# Side-chain changes in a minibinder against NusB

The target is the bacterial transcription antitermination protein NusB.

Target sequence: MNSAAKSGGTNKAGGKKPGAGSRSLSREFALRALYAQQLSAQDEVEVAAHVREDADFAKANMAYFEALFHGVLTEIADLELKLAPHLDRPVGELSPIERGILLIGAHELANCPDVPYRVAINEAVELAKKYGGTDGHKYVNGVLDKLARLMRPDEFQRKA

Starting binder sequence: QEELREEFRERIREIFERYWRRFEEGDREERLEIFDEFFDNYLAFQEYLEDNEDEFSGEDAEEYKEMYRDYIEEFYEHIYELEQ

Computed backbone of the complex, before any changes:
């Protein structure tokens, strides 16, 4: 047995991101907040306060959650205009979960250039698998892929 | 069972570390390419989990995907932070 392989094992860089909290979880909380806002007509401040009461929110990136939730609500008309050409139905006929996921994805593609388009799409697909109906993730993927071709042309052509 | 789980965790960690060593030495364009290669590896791993779903609990599969997604975030945050 080779014991030399056991030296120097300090508990650093365990793959966890220090300090800022999970962006994936922030997206999940943003979806829940958008869902609540769509169905209850509660204002943005009240919905955000309720979401932050969740015990798991401490693991999320608070700043990123707030930027997503506020950014989507502020830009909702522009984001819906960007999405509309790629939908198979009017935006008002989307389920609340589909609409929320697509709005978050569109926001990231349009306004978060440091988030790669493949990441924005993958995170939306994972939310659709978790919260959406059967095959909803395929629809989300198709819509956001089309949008990404327009919003991120240089990045899209680099992968191609 | 737990020994097999730890083997999967270690293999994912080793894959990340191999890509990370190349990433750290690359310029911005090289880092973007390595990020895309790692992302392709993640997509292949997702397909592997789906093709072998009888061999993994749903909870384990989600844990392994989460490890990959955490590493993906590690890559793309360092592409832009190191620019300045």

All structures and binding changes described here come from computational prediction, and none has been measured experimentally.

## Asp40 to Ala, Tyr42 to Phe and Tyr71 to Phe

This candidate is predicted to bind much worse than its parent, the starting design, which is kept. In the parent's helix 2, Asp40 forms salt bridges with target Arg118 and Lys159, and Tyr42 packs against and hydrogen-bonds to target Asn122. Tyr71, in helix 3, only grazes target Gly15. The changes strip away polar groups, a plausible cost, but the model cannot place the candidate reliably, so its contacts are unknown.

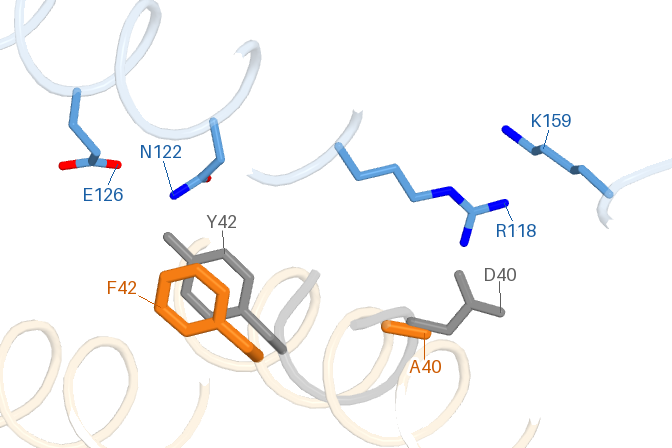
Tyr42 to Phe and Asp40 to Ala near target Arg118, Asn122, Glu126 and Lys159, with old side chains in gray, new ones in orange and target residues in blue. Throughout, dashed lines are the polar contacts of just the one model drawn; the text counts only contacts that most of the models share.

## Glu33 to Ile and Glu77 to Arg

Predicted binding is worse, and the parent stays. Glu77 in helix 3 pairs with target Lys17, whereas Arg77 finds no stable partner and the binder shifts. Reversing the charge beside a lysine is the likely penalty, although Ile33 may contribute even though neither it nor Glu33 holds a target contact.

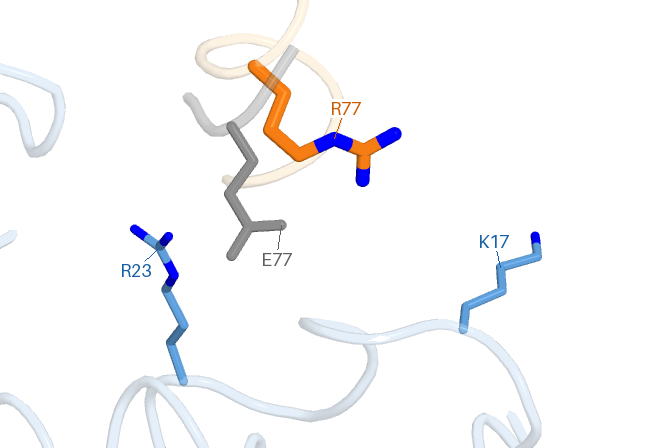
Glu77 to Arg, with target Lys17 and Arg23.

## Glu33 to Phe and Tyr76 to Phe

By the model, this candidate is less likely to bind, so it is set aside. Phe76 in helix 3 keeps the tyrosine's packing on target Pro116 and Val119 and also reaches target Arg23, while position 33 stays off the interface. However, the binder moves and its Glu73 loses a salt bridge to that arginine, which may outweigh the added packing.

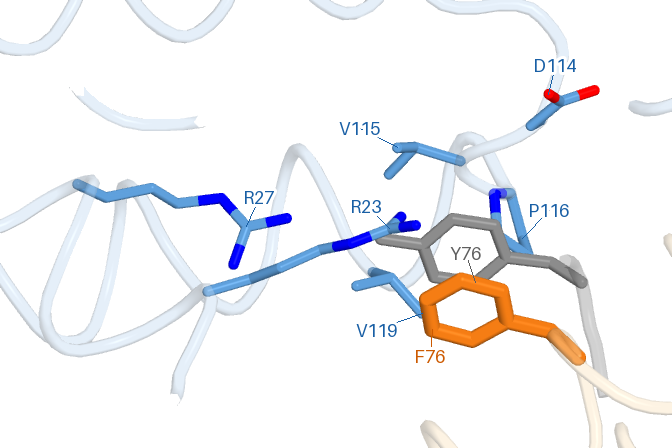
Tyr76 to Phe, with target Arg23, Arg27, Asp114, Val115, Pro116 and Val119.

## Asp36 to Glu, Glu73 to His and Glu77 to Asp

These changes are predicted to make binding much worse and are dropped. Asp36 in helix 2 forms salt bridges with target Arg118 and Arg158 and rests against target Lys159; the longer Glu36 retains only Arg118. His73 still packs on target Arg23 but loses the salt bridge, and the shorter Asp77 no longer pairs with target Lys17. Preserving an acid's charge apparently does not suffice when its reach changes.

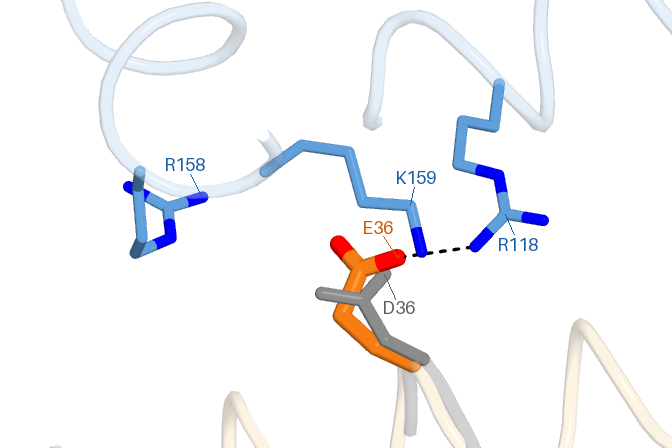
Asp36 to Glu, with target Arg118, Arg158 and Lys159.

## Tyr71 to Phe and Glu73 to Ser

The candidate is predicted to bind worse and does not replace the parent. Ser73 gives up both the packing and the salt bridge that Glu73 makes with target Arg23, and Phe71 loses a faint touch on target Gly15. The larger loss of contact is at position 73, suggesting that serine is too small there.

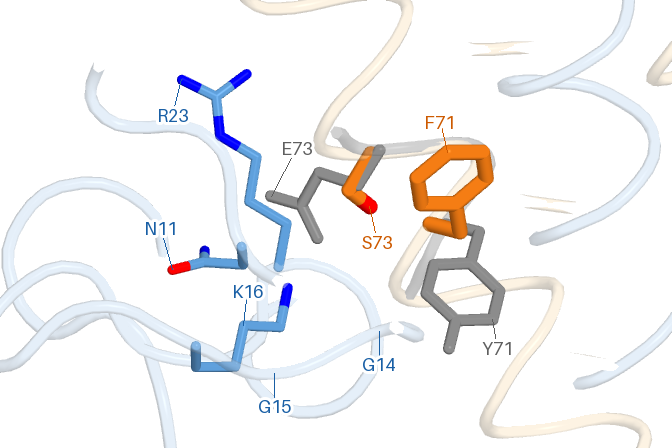
Glu73 to Ser and Tyr71 to Phe, with target Asn11, Gly14, Gly15, Lys16 and Arg23.

## Glu33 to Asp and Glu81 to Ile

Predicted binding is essentially unchanged, and the parent is retained. With a shift of the binder, Asp33 in helix 2 gains a salt bridge to target Arg158. Position 81, in the terminal loop, has no lasting contact before or after. A new ion pair thus need not bring a net gain, perhaps because it competes with water.

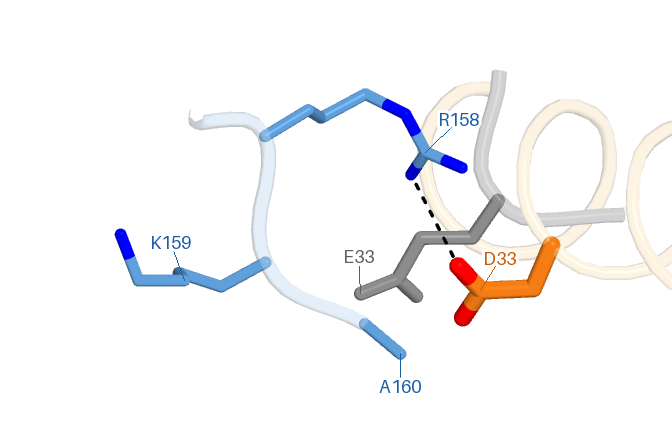
Glu33 to Asp, with target Arg158, Lys159 and Ala160.

## Phe39 to Trp and Tyr71 to Thr

The model rates this candidate much less likely to bind, and it is discarded. Trp39 in helix 2 covers the same target residues as Phe39 (Arg118, Val119 and Asn122), while Thr71 loses touch with the target. The binder shifts, separating its Asp40 from target Arg118 and its Tyr42 from target Asn122. Binder Glu73 gains a salt bridge to target Arg27 and binder Tyr80 meets target Pro113, but binder Glu77 approaches the like-charged target Asp114. The bulkier ring may be displacing its neighbors.

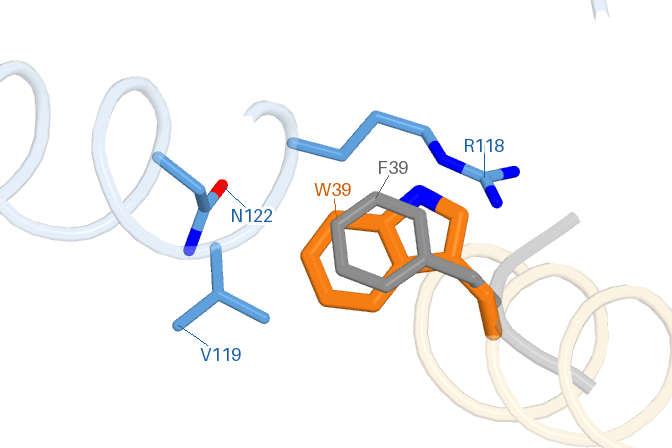
Phe39 to Trp, with target Arg118, Val119 and Asn122.

## Asp36 to Ser, Phe39 to Ile and Tyr80 to Arg

Much worse binding is predicted, so the starting design remains the parent. The changes remove the acid facing target Arg118 and Arg158, the ring lying on target Arg118, Val119 and Asn122, and the loop tyrosine resting on target Asp114. No dependable arrangement of the complex emerges, and the loss cannot be assigned to one change.

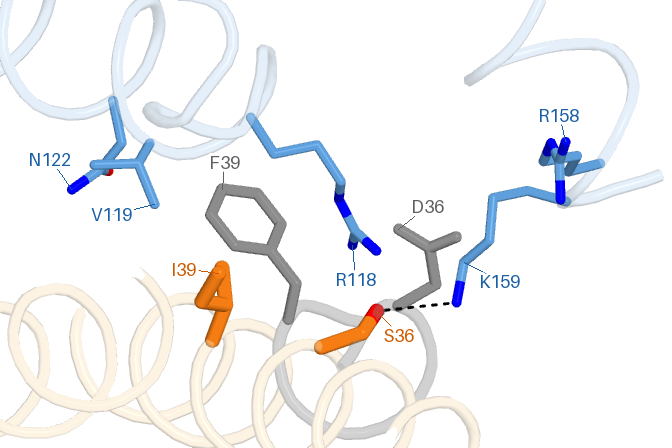
Phe39 to Ile and Asp36 to Ser, with target Arg118, Val119, Asn122, Arg158 and Lys159.

## Leu32 to Trp and Glu73 to Tyr

This candidate is predicted to bind better and becomes the parent. Trp32 in helix 2 packs on target Arg158, as the leucine does, but offers a broad ring suited to arginine's flat, charged end. Tyr73 trades the salt bridge with target Arg23 for packing across target Arg23, Val115 and Pro116, and hydrogen-bonds to target Arg27.

In the shifted complex, binder Glu66 hydrogen-bonds to target Ser22 and binder Tyr76 to the backbone of target Pro113. Binder Asp40 loses its pairing with target Lys159, and binder Tyr42 its hold on target Asn122. The wider aromatic contact seems to outweigh these losses, though the changes cannot be credited separately.

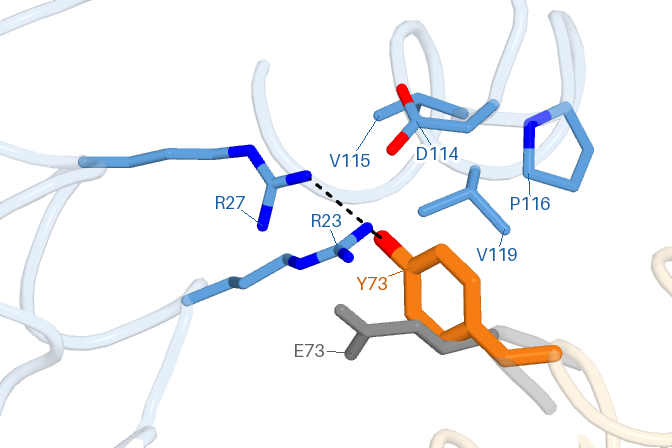
Glu73 to Tyr, with target Arg23, Arg27, Asp114, Val115, Pro116 and Val119.

## Glu24 to Ser and Trp32 to Leu

Predicted binding is much worse, and the parent keeps Trp32. Leu32 still packs on target Arg158, and position 24 in helix 1 makes no lasting contact with either side chain. The contacts alone do not explain the drop. The larger ring may cover the arginine better, or serine may destabilize the binder's helix.

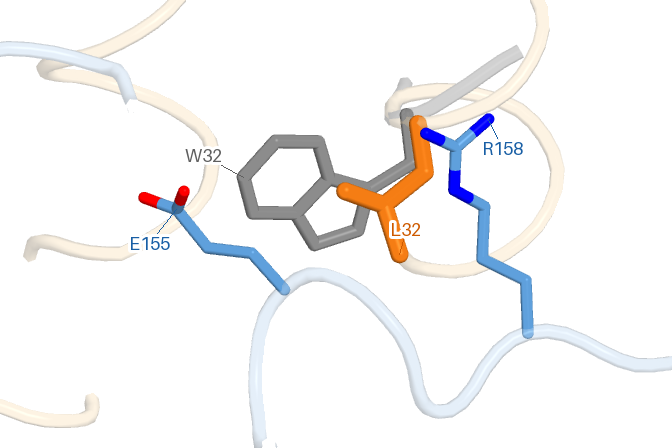
Trp32 to Leu, with target Glu155 and Arg158.

## Phe16 to Tyr, Tyr42 to Ile and Glu74 to Ser

This candidate is much less likely to bind, by the model, and is not kept. Tyr16 in helix 1 gains packing on target Ala4, Ile42 loses a slight contact with target Asn122, and position 74 in helix 3 brushes target Ala4 instead of Gly8. The binder moves, and its Gln46 gains a hydrogen bond to target Glu126. These modest differences leave the large decline unexplained.

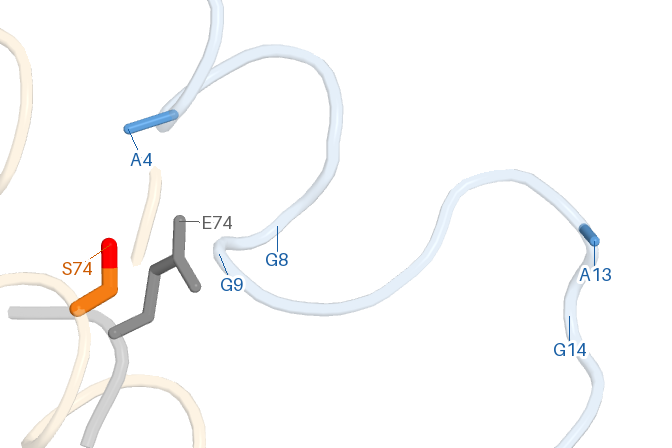
Glu74 to Ser, with target Ala4, Gly8, Gly9, Ala13 and Gly14.

## Trp20 to Tyr, Glu24 to Ser and Trp32 to Leu

The model predicts much worse binding, leaving the parent in place. Tyr20 in helix 1 loses the tryptophan's packing on target Gly8 as the binder shifts. Ser24 remains off the interface, and Leu32 stays on target Arg158. Since those last changes already give a large predicted loss together, the effect of Tyr20 is uncertain.

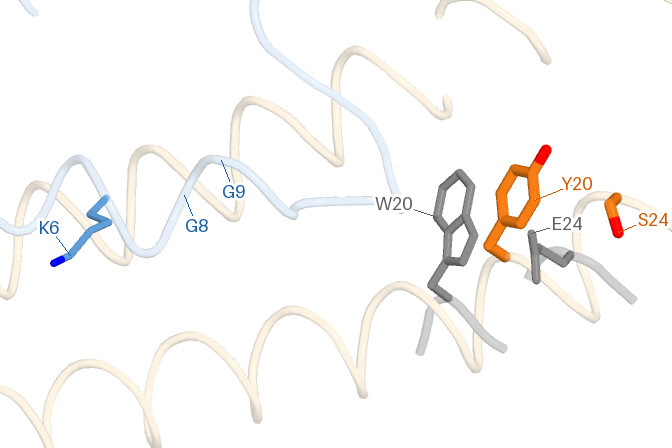
Trp20 to Tyr and Glu24 to Ser, with target Lys6, Gly8 and Gly9.

## Lys65 to Arg and Glu83 to Arg

The pair is predicted to bind worse and is dropped. Lys65 in helix 3 lightly touches target Glu126, whereas Arg65 holds no contact in the shifted complex. Position 83, in the terminal loop, has no stable partner in either form. Added positive charge might disfavor this arginine-rich site, but the contacts offer little explanation.

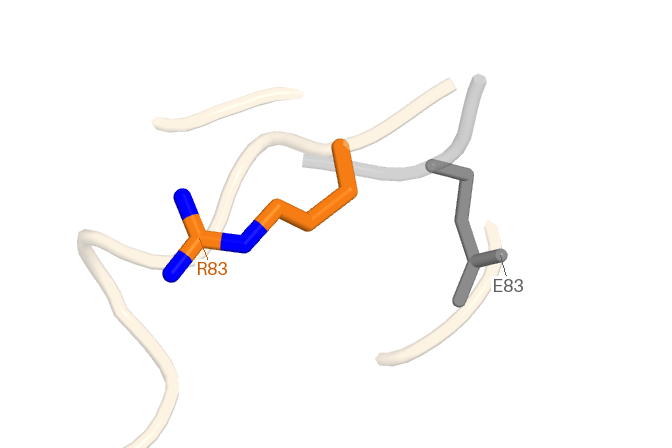
Glu83 to Arg, with the parent overlaid on the candidate's position and no target residue near enough to draw.

## Gln1 to Ser, Arg28 to Leu and Asp36 to Asn

By the model, this candidate is more likely to bind, and it takes over as the parent. Leu28 in helix 2 packs on target Arg158, where Arg28 has no stable contact and carries a like charge. Asp36 forms salt bridges with target Arg118, Arg158 and Lys159. With the binder shifted, Asn36 instead hydrogen-bonds to target Arg118 through both side chain and backbone, bonds to the backbone of target Arg158 and packs on target Lys159.

An amide can donate as well as accept hydrogen bonds, which may suit this spot. Ser1, like Gln1, stays clear of the target, so the helix 2 changes probably account for the gain.

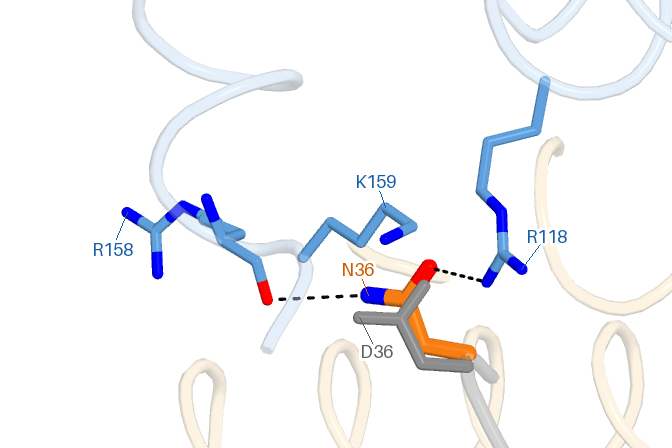
Asp36 to Asn, with target Arg118, Arg158 and Lys159.

## Leu28 to Gly, Gln46 to Arg and Glu77 to Ala

Worse binding is predicted, and the parent stands. Gly28 gives up most contact with target Arg158, and Ala77 loses the glutamate's salt bridge, now with target Lys12. Arg46 in helix 2 keeps the hydrogen bond to target Asn122 and pairs with target Glu126, but sits near the like-charged target Lys129. The binder shifts and its Tyr42 regains a hydrogen bond to target Asn122, yet the losses appear to dominate.

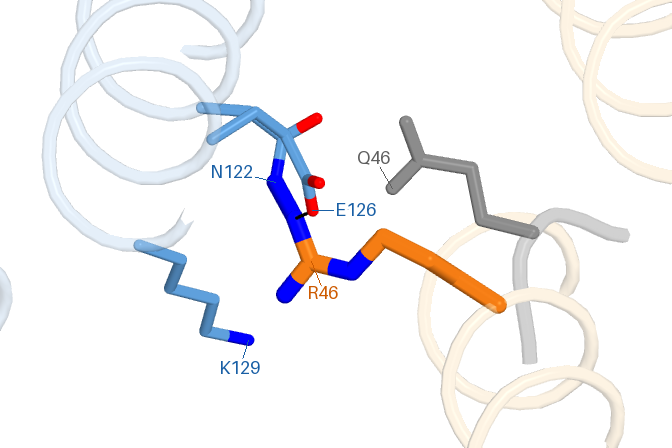
Gln46 to Arg, with target Asn122, Glu126 and Lys129.

## Phe16 to Leu, Phe39 to Trp and Arg69 to Phe

This candidate is predicted to bind much worse and is discarded. In the parent, Phe16 has no lasting target contact, Phe39 packs on target Arg118 and Val119, and Arg69 in helix 3 hydrogen-bonds to target Ser24 and pairs with target Glu123. Phenylalanine cannot supply those polar interactions, and Trp39 again accompanies a large decline. The candidate's placement is too uncertain to separate these explanations.

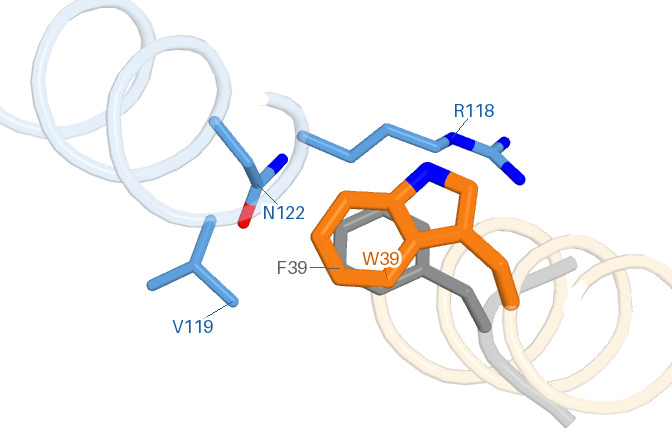
Phe39 to Trp, with the candidate overlaid on the parent's position beside target Arg118, Val119 and Asn122.

## Asn36 to Asp and Gln46 to Met

The model finds this candidate less likely to bind, so the parent is kept. Asp36 restores salt bridges to target Arg118 and Arg158 at the expense of the asparagine's hydrogen-bond network. Met46 packs on target Glu126 but cannot keep the hydrogen bond to target Asn122. As the binder shifts, its Leu28 leaves target Arg158 and its Lys65 loses a salt bridge to target Glu126. The result is consistent with a preference for Asn36, without isolating it.

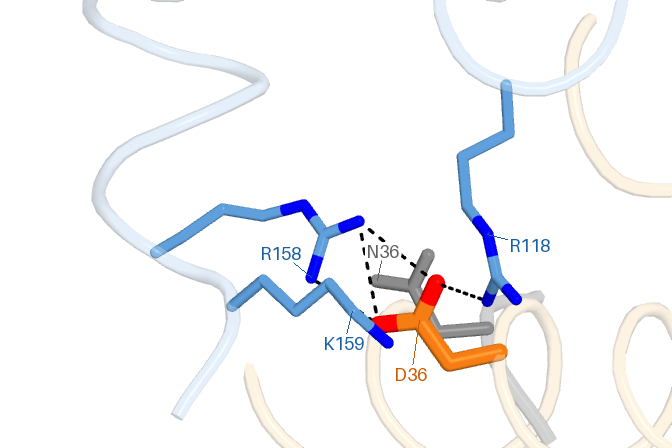
Asn36 to Asp, with target Arg118, Arg158 and Lys159.

## The final design and what the predictions favor

The best design carries Gln1 to Ser, Arg28 to Leu, Leu32 to Trp, Asp36 to Asn and Glu73 to Tyr. It is predicted to bind much better than the starting design, with a confidently modelled interface.

Final binder sequence: SEELREEFRERIREIFERYWRRFEEGDLEERWEIFNEFFDNYLAFQEYLEDNEDEFSGEDAEEYKEMYRDYIYEFYEHIYELEQ

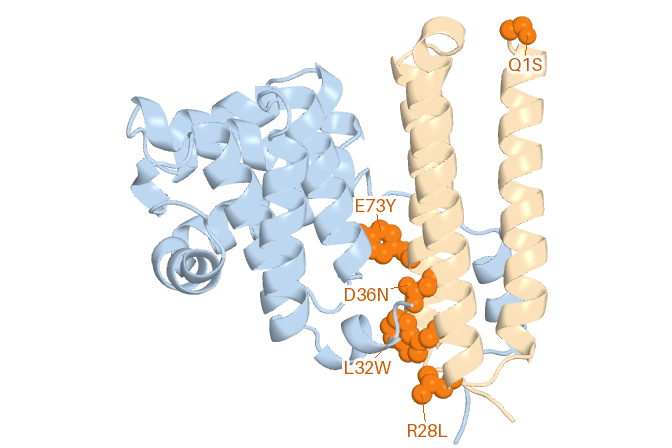
The final complex, with the target in pale blue, the binder in pale orange and side chains that differ from the start as orange spheres.

The predictions favor nonpolar and aromatic side chains laid against NusB's arginines and its loop around Pro116. On binder helix 2, Leu28 and Trp32 cover target Arg158, Phe35 meets target Pro116, and Phe39 lies on target Arg118 and Val119. On helix 3, Tyr73 and Tyr76 pack on target Val115 and Pro116, with hydrogen bonds from Tyr73 to target Arg27 and from Tyr76 to target Pro113 and Glu155.

Around this packing, the model favors amides at binder positions 36, facing target Arg118 and Arg158, and 46, facing target Asn122. Binder acids at 40, 50 and 77 pair with target Arg118, Lys129 and Lys12, respectively, while binder Lys65 and Arg69 pair with target Glu126 and Glu123.

Because every candidate combines changes, the cautions are inferences. The predictions argue against replacing Phe39 with tryptophan, shrinking the side chains at 28, 32 or 73, and removing or shortening Glu77. They also discourage adding salt bridges at the cost of existing packing and hydrogen bonds.